Design review: an antibody Fv against an alphaproteobacterial DNA-binding protein

A tryptophan on a helix is the most distinctive feature of this site. It is broad, flat and aromatic, with a valine, a leucine and an aspartate close by on the same stretch of chain. The target is a DNA-binding protein from Alphaproteobacteria, and the sequence shown may be one domain of it. The binder is an antibody Fv, a VH paired with a VL. Every structure here is a model, and whether a mutation helped, hurt or left binding alone was also decided by computation, not by experiment.

Target sequence: MSNTPINEYIDTNQLAERTSIAVSTWTKHRLRGSGPAFKKVGRRCIYDWQEVVKWLDGQTRLSTSDAP
Starting design, VH then VL: VH: EVQLVQSGAEVKKPGSSVKVSCKASGYTLRYLAIHWVRQAPGQSLEWIGYILSAIGLTDYNQKFKNRATLTVDNPTNTAYMELSSLRSEDTAFYYCVNYINYNAYWGQGTLVTVSS VL: DIQLTQSPSTLSASVGDRVTITCRASESIGEDLKNFFTWFQQKPGKAPKLLMYAIDKLASGVPSRFSGSGSGTEFTLTISSLQPDDFATYYCQQRDGSILSFGQGTKVEVK

Numbering runs sequentially along each chain. In the starting model, VH CDR-H1 covered the tryptophan, target W49. VH Y31 lay against W49, V53, L56 and D57 and hydrogen-bonded to D57, while VH R30 formed a salt bridge with D57. VH CDR-H2 reached the loop at target S20 and I21 and the helix end at L56 and Q59. CDR-H3 met target Q14, E17 and R18. On the other side, VL F36 sat among target N13, A16, E17 and V23. Each candidate below was built on the incumbent, the best design up to that point.

1. The first candidate carried two VH mutations, Y31L in CDR-H1 and I100L in CDR-H3. Y31 held the W49, V53, L56 and D57 patch described above, and I100 only grazed target E17 and R18. The modelled interface deteriorated, and the starting design remained the incumbent. L31 kept contact with V53 alone, while L100 gained contact with R18 and VL D32 with V23. Leucine has neither a ring nor a hydroxyl, which probably cost the hold on W49 and D57, though the two mutations cannot be separated here.

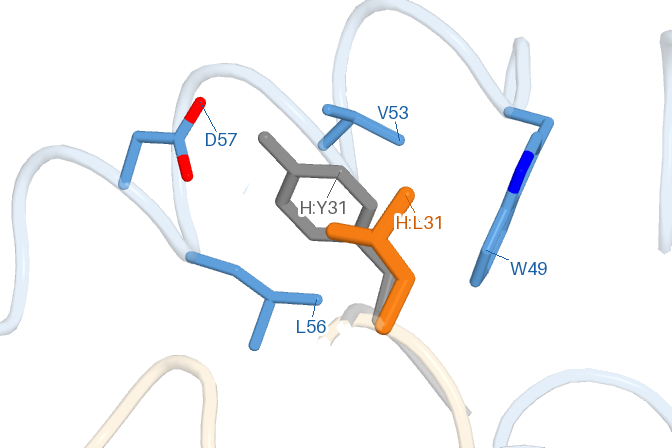
Close-up of VH Y31L, with the old side chain gray, the new one orange, and target residues W49, V53, L56 and D57 blue. These views use one predicted model apiece and draw its polar contacts as dashes; some don't hold up in repeat predictions, and the text doesn't count them.

2. The next candidate paired VH A33G in CDR-H1 with VL R95P in CDR-L3. A33 shared a backbone-to-backbone hydrogen bond with target R18 and touched T19 and S20; R95 lay against E17. This pair was much less likely to bind, by the model, and was dropped. G33 kept the backbone bond but lost the side-chain contacts, P95 made no lasting contact with the target, and VH L32 came away from W49. Losing a positive charge beside acidic E17 may have mattered, but the pair does not show which mutation did the harm.

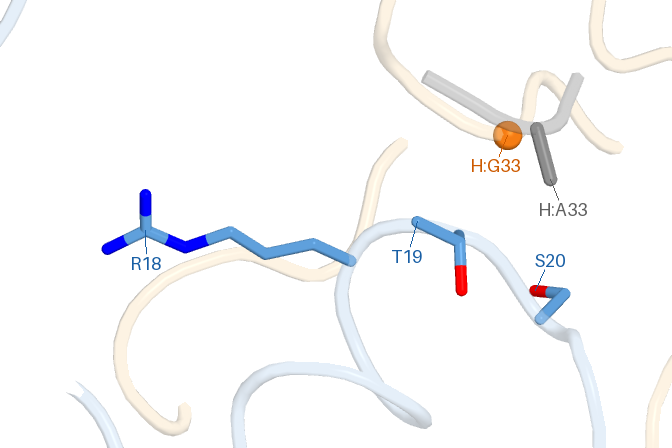
Close-up of VH A33G, with target residues R18, T19 and S20.

3. Two serines came next, VH Y31S and VH A33S, both in CDR-H1. Y31 was the residue spread over W49, V53, L56 and D57, and A33 the small one beside R18, T19 and S20. Predicted affinity fell steeply, and the incumbent stayed. The model no longer placed the binder with any confidence, so there are no new contacts to interpret. Serine is far smaller than tyrosine, and the loss of that bulk is a plausible cause, but A33S changed at the same time.

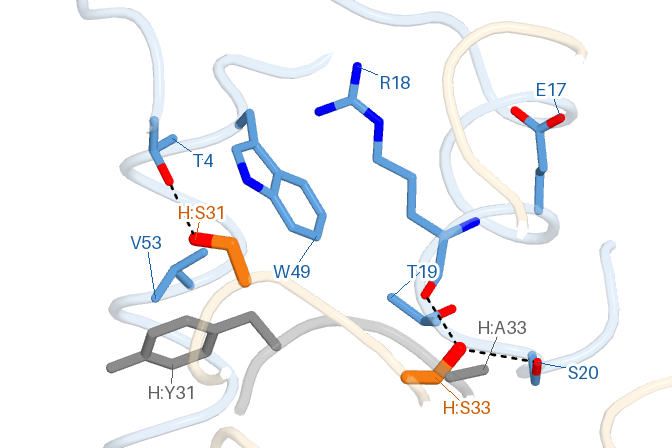
Close-up of VH Y31S and A33S, with target residues including R18, T19, S20, W49 and V53.

4. This candidate combined VH A54L in CDR-H2 with VL D32S in CDR-L1. Both old residues sat at the margin: A54 skimmed target L56, and D32 skimmed V23 and S24. Together the mutations were expected to hurt badly, and neither was kept. Again the binding pose could not be trusted. Leucine is much bulkier than alanine and serine lacks aspartate's charge, but nothing in the model says which change was to blame.

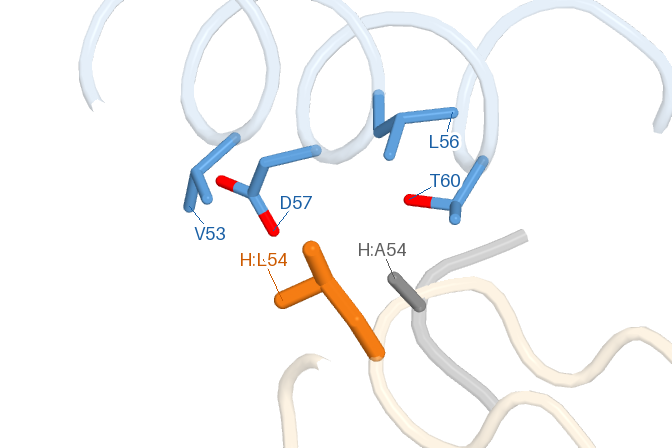
Close-up of VH A54L, with target residues V53, L56, D57 and T60.

5. VH L52F in CDR-H2 was joined by VL D32E in CDR-L1. L52 rested on target T19 and I21, while D32 still had only its light touch on V23 and S24. The modelled interface improved, and this candidate became the incumbent, carrying both mutations forward. F52 kept T19 and I21 and added L56, which VH A54 now touched as well. E32 settled against V23 and S24, its side chain hydrogen-bonding to the S24 backbone. In exchange, VH L32 lost W49 and VH A33 lost S20. Both new side chains are larger and probably reach further, but the gain cannot be divided between them.

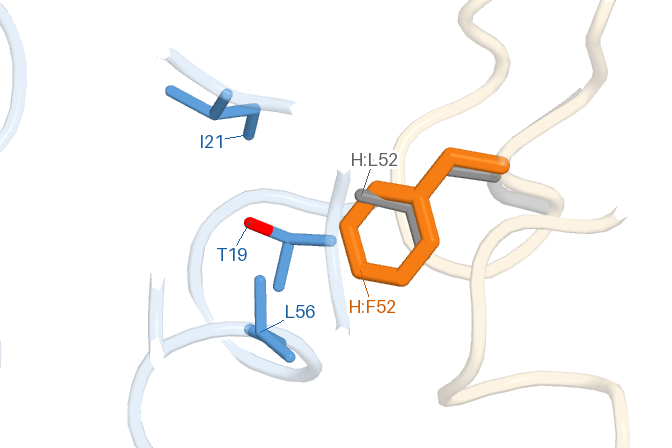
Close-up of VH L52F, with target residues T19, I21 and L56.

6. VH H35S in CDR-H1 was tested alone. In the incumbent, H35 hydrogen-bonded to target S20. The candidate was less likely to bind, by the model, so H35 was retained. S35 made no lasting contact with the target, and a new hydrogen bond from the VL R95 side chain to the E17 backbone did not make up for it. Serine is much shorter than histidine and probably could not reach S20.

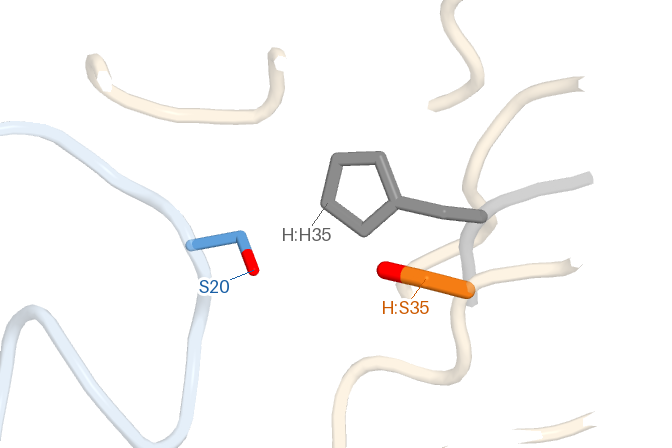
Close-up of VH H35S, with target residue S20.

7. Two more VH mutations were combined, L32R in CDR-H1 and Y50Q in CDR-H2. L32 lay along target R18, and Y50 lay against S20. Predicted affinity fell, and the incumbent stood. R32 still touched R18, but now with like charge facing like, a probable penalty. Q50 hydrogen-bonded to S20, VH N101 to Q14, and VL R95 formed a salt bridge with E17. Against those gains, H35 lost its bond to S20, Y31 lost L56 and F52 lost I21. How much each mutation contributed is unknown.

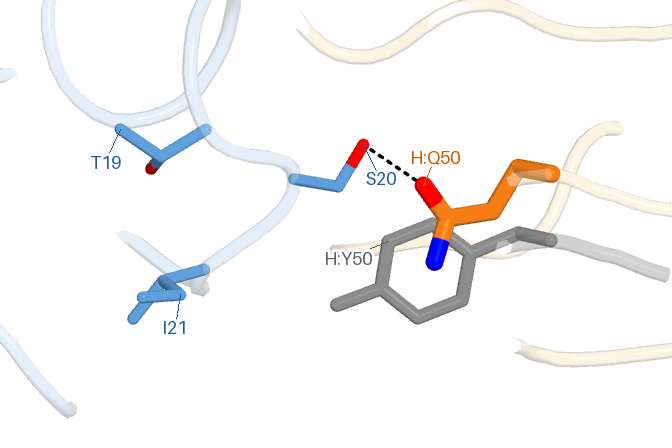
Close-up of VH Y50Q, with target residues T19, S20 and I21.

8. VH L57R, in CDR-H2, was a single mutation. L57 touched target I21 at the edge of the site. The model saw essentially no difference, and L57 stayed. R57 scarcely met I21, while the side chain of VH Y50 picked up a hydrogen bond to the T19 backbone. That new bond may have offset the weaker nonpolar contact.

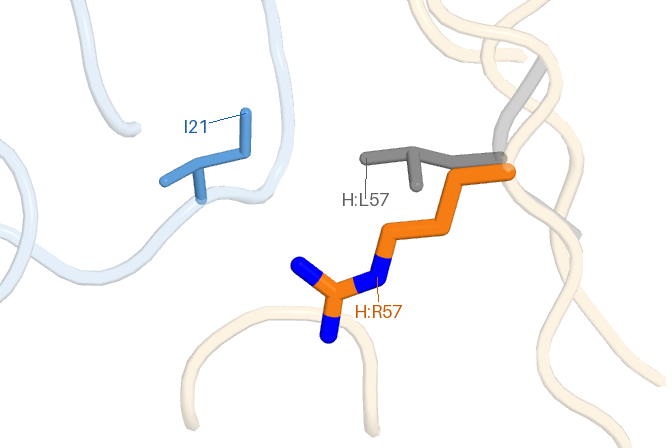
Close-up of VH L57R, with target residue I21.

9. VH Y31V changed only the CDR-H1 tyrosine. In the incumbent, Y31 still covered W49, V53, L56 and D57 and hydrogen-bonded to D57. The mutation was expected to hurt, and Y31 was kept. V31 held on to W49 and V53 but lost L56 and D57, although VH L32 regained W49. Valine is smaller and has no hydroxyl to bond with D57, which probably explains the loss. With nothing else changed, the result belongs to this position.

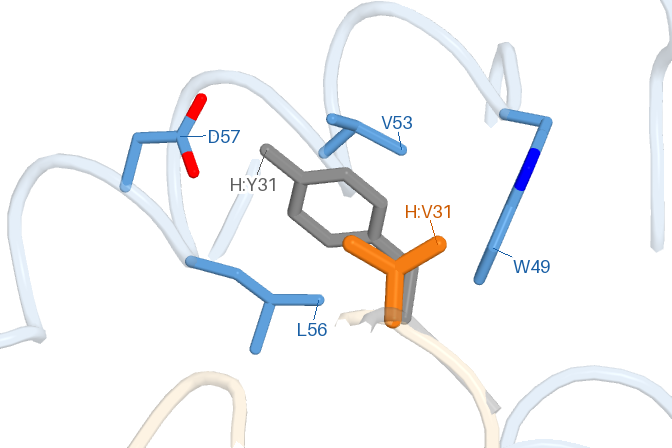
Close-up of VH Y31V, with target residues W49, V53, L56 and D57.

10. VH I55N, also alone, altered the tip of CDR-H2. I55 lay against target L56 and Q59. The modelled interface deteriorated, and the isoleucine remained. N55 lost L56 and made only faint contact with I21 and Q59. A polar amide is a poor partner for a leucine side chain, which is the likely reason.

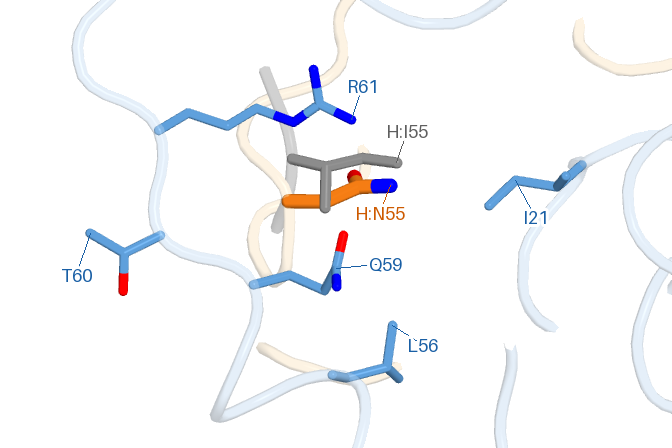
Close-up of VH I55N, with target residues including I21, L56 and Q59.

11. VH A33G returned, this time without a partner. In the incumbent, A33 kept its backbone-to-backbone hydrogen bond with R18 and touched T19. Predicted affinity held level, so A33 stayed. G33 preserved the backbone bond and gave up T19. The Y50 side chain gained a hydrogen bond to the T19 backbone, and VL R95 both touched E17 and hydrogen-bonded to its backbone. Losing one methyl group was apparently tolerable. That shifts suspicion for the earlier paired failure towards R95P, though the background had changed since then.

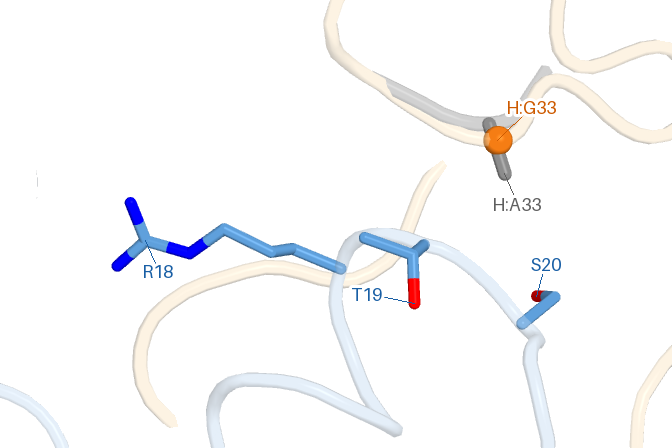
Close-up of VH A33G in the later background, with target residues R18, T19 and S20.

12. VH F52R replaced the CDR-H2 phenylalanine that the incumbent had acquired. F52 touched target T19, I21 and L56. The candidate was far less likely to bind, by the model, and F52 stayed. No trustworthy pose came back, so its contacts cannot be read. Putting a charged arginine against nonpolar I21 and L56 is the probable fault.

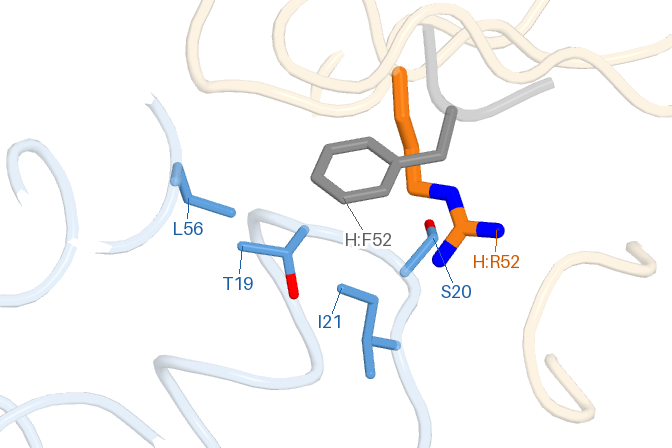
Close-up of VH F52R, with target residues T19, S20, I21 and L56.

13. Two lysines arrived together, VH Y31K in CDR-H1 and VL E32K in CDR-L1. Y31 held the W49 and D57 patch, while E32 touched V23 and S24 and hydrogen-bonded to the S24 backbone. The pair was expected to hurt severely, and both old residues remained. Here too the pose was unreliable. Lysine has no aromatic ring to lay on W49, which may have contributed, but E32K reversed a charge at the same time.

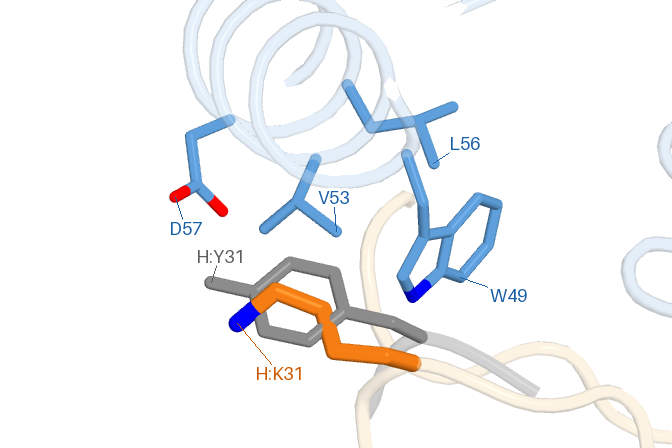
Close-up of VH Y31K, with target residues W49, V53, L56 and D57.

14. VL E32I then tested the CDR-L1 position by itself. E32 made the V23 and S24 contacts just described. By the model, binding was neither more nor less likely, and E32 was retained. I32 kept V23 but lost S24, and VL F36 lost E17. Meanwhile VH Y27 hydrogen-bonded to R18 and W49 and lay against W49. A nonpolar side chain suits V23, and the new Y27 contacts may have covered the rest.

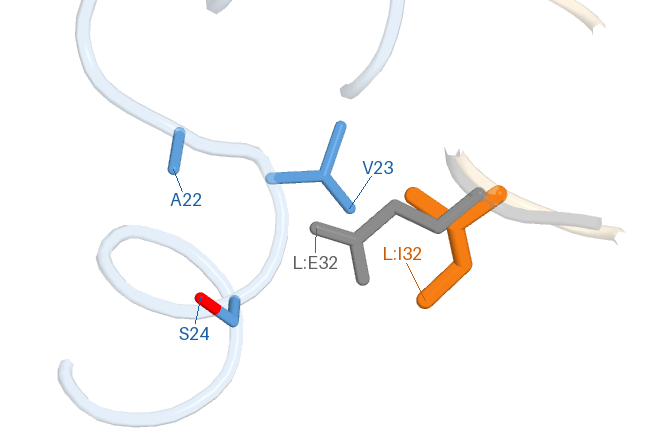
Close-up of VL E32I, with target residues A22, V23 and S24.

15. This candidate joined VH Y99F in CDR-H3 to VL F36Y in CDR-L1. Y99 rested on target E17, and F36 sat among N13, A16, E17 and V23. Predicted affinity fell, and neither mutation was adopted. F99 still touched E17. Y36 lost A16, though its side chain hydrogen-bonded to the N13 backbone. VH N101 gained a hydrogen bond to E8, and the VL R95 side chain gained one to the A16 backbone, while VL N35 lost N13. The contacts do not clearly explain the decline, and the two mutations cannot be told apart.

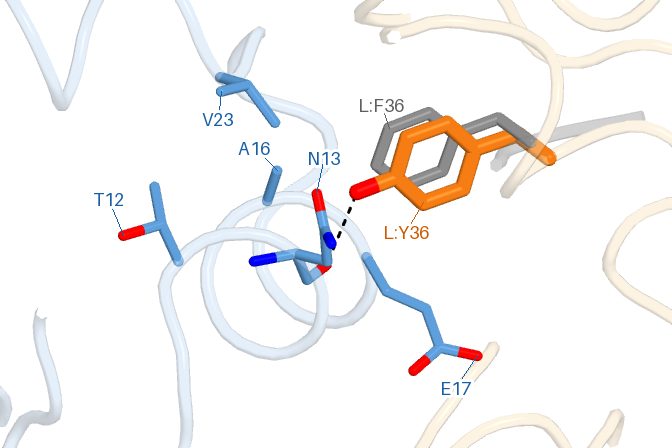
Close-up of VL F36Y, with target residues including N13, A16, E17 and V23.

16. VH I55L, a single mutation, revisited the tip of CDR-H2. I55 lay against target L56 and Q59. The candidate was more likely to bind, by the model, and became the incumbent. L55 touched the same two residues. The two side chains are equal in size and differ only in branching, so the listed contacts do not explain the gain.

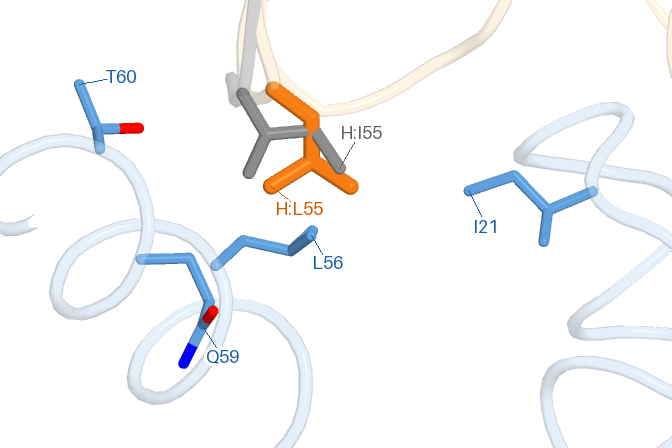
Close-up of VH I55L, with target residues including I21, L56 and Q59.

That candidate is the overall best. It differs from the starting design by VH L52F, VH I55L and VL D32E, and its modelled interface is confident.

Final design, VH then VL: VH: EVQLVQSGAEVKKPGSSVKVSCKASGYTLRYLAIHWVRQAPGQSLEWIGYIFSALGLTDYNQKFKNRATLTVDNPTNTAYMELSSLRSEDTAFYYCVNYINYNAYWGQGTLVTVSS VL: DIQLTQSPSTLSASVGDRVTITCRASESIGEELKNFFTWFQQKPGKAPKLLMYAIDKLASGVPSRFSGSGSGTEFTLTISSLQPDDFATYYCQQRDGSILSFGQGTKVEVK

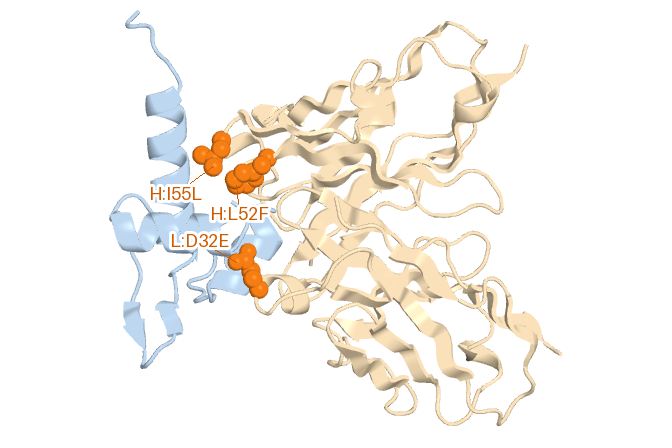
The whole final complex, target pale blue and binder pale orange, with the side chains that differ from the start as orange spheres.

What this target wants from a binder, as far as the predictions go, is an aromatic and nonpolar VH surface over the helix bearing W49, V53 and L56, with polar groups placed where D57 and S20 can use them.

VH 31 is the clearest case. The predictions favor tyrosine, which offers a ring to W49 and a hydrogen bond to D57. Valine alone was worse, and leucine, serine and lysine all fared badly in paired candidates. VH R30 supports the same corner through its salt bridge with D57, but it was never varied.

In CDR-H2, position 52 wants a nonpolar side chain facing I21 and L56. Phenylalanine came in with a predicted gain, though shared with D32E, and arginine was strongly disfavored. Position 55 also wants to be nonpolar: leucine was preferred to isoleucine, and isoleucine to asparagine. Position 57 is forgiving, since leucine and arginine ranked alike.

VH 35 favors histidine, which reaches S20 where serine did not. VH 33 should stay small, and glycine served as well as alanine; serine was seen only beside Y31S, so its own effect is unknown. A positive charge at VH 32, next to R18, is best avoided, with the caution that Y50Q was present too.

On the VL side, position 32 accepts glutamate or isoleucine against V23 and S24, while serine and lysine there remain under suspicion only, having been tested in pairs. Phenylalanine at VL 36 and arginine at VL 95, close to E17, are sensible to keep, but the evidence for both comes from paired mutations.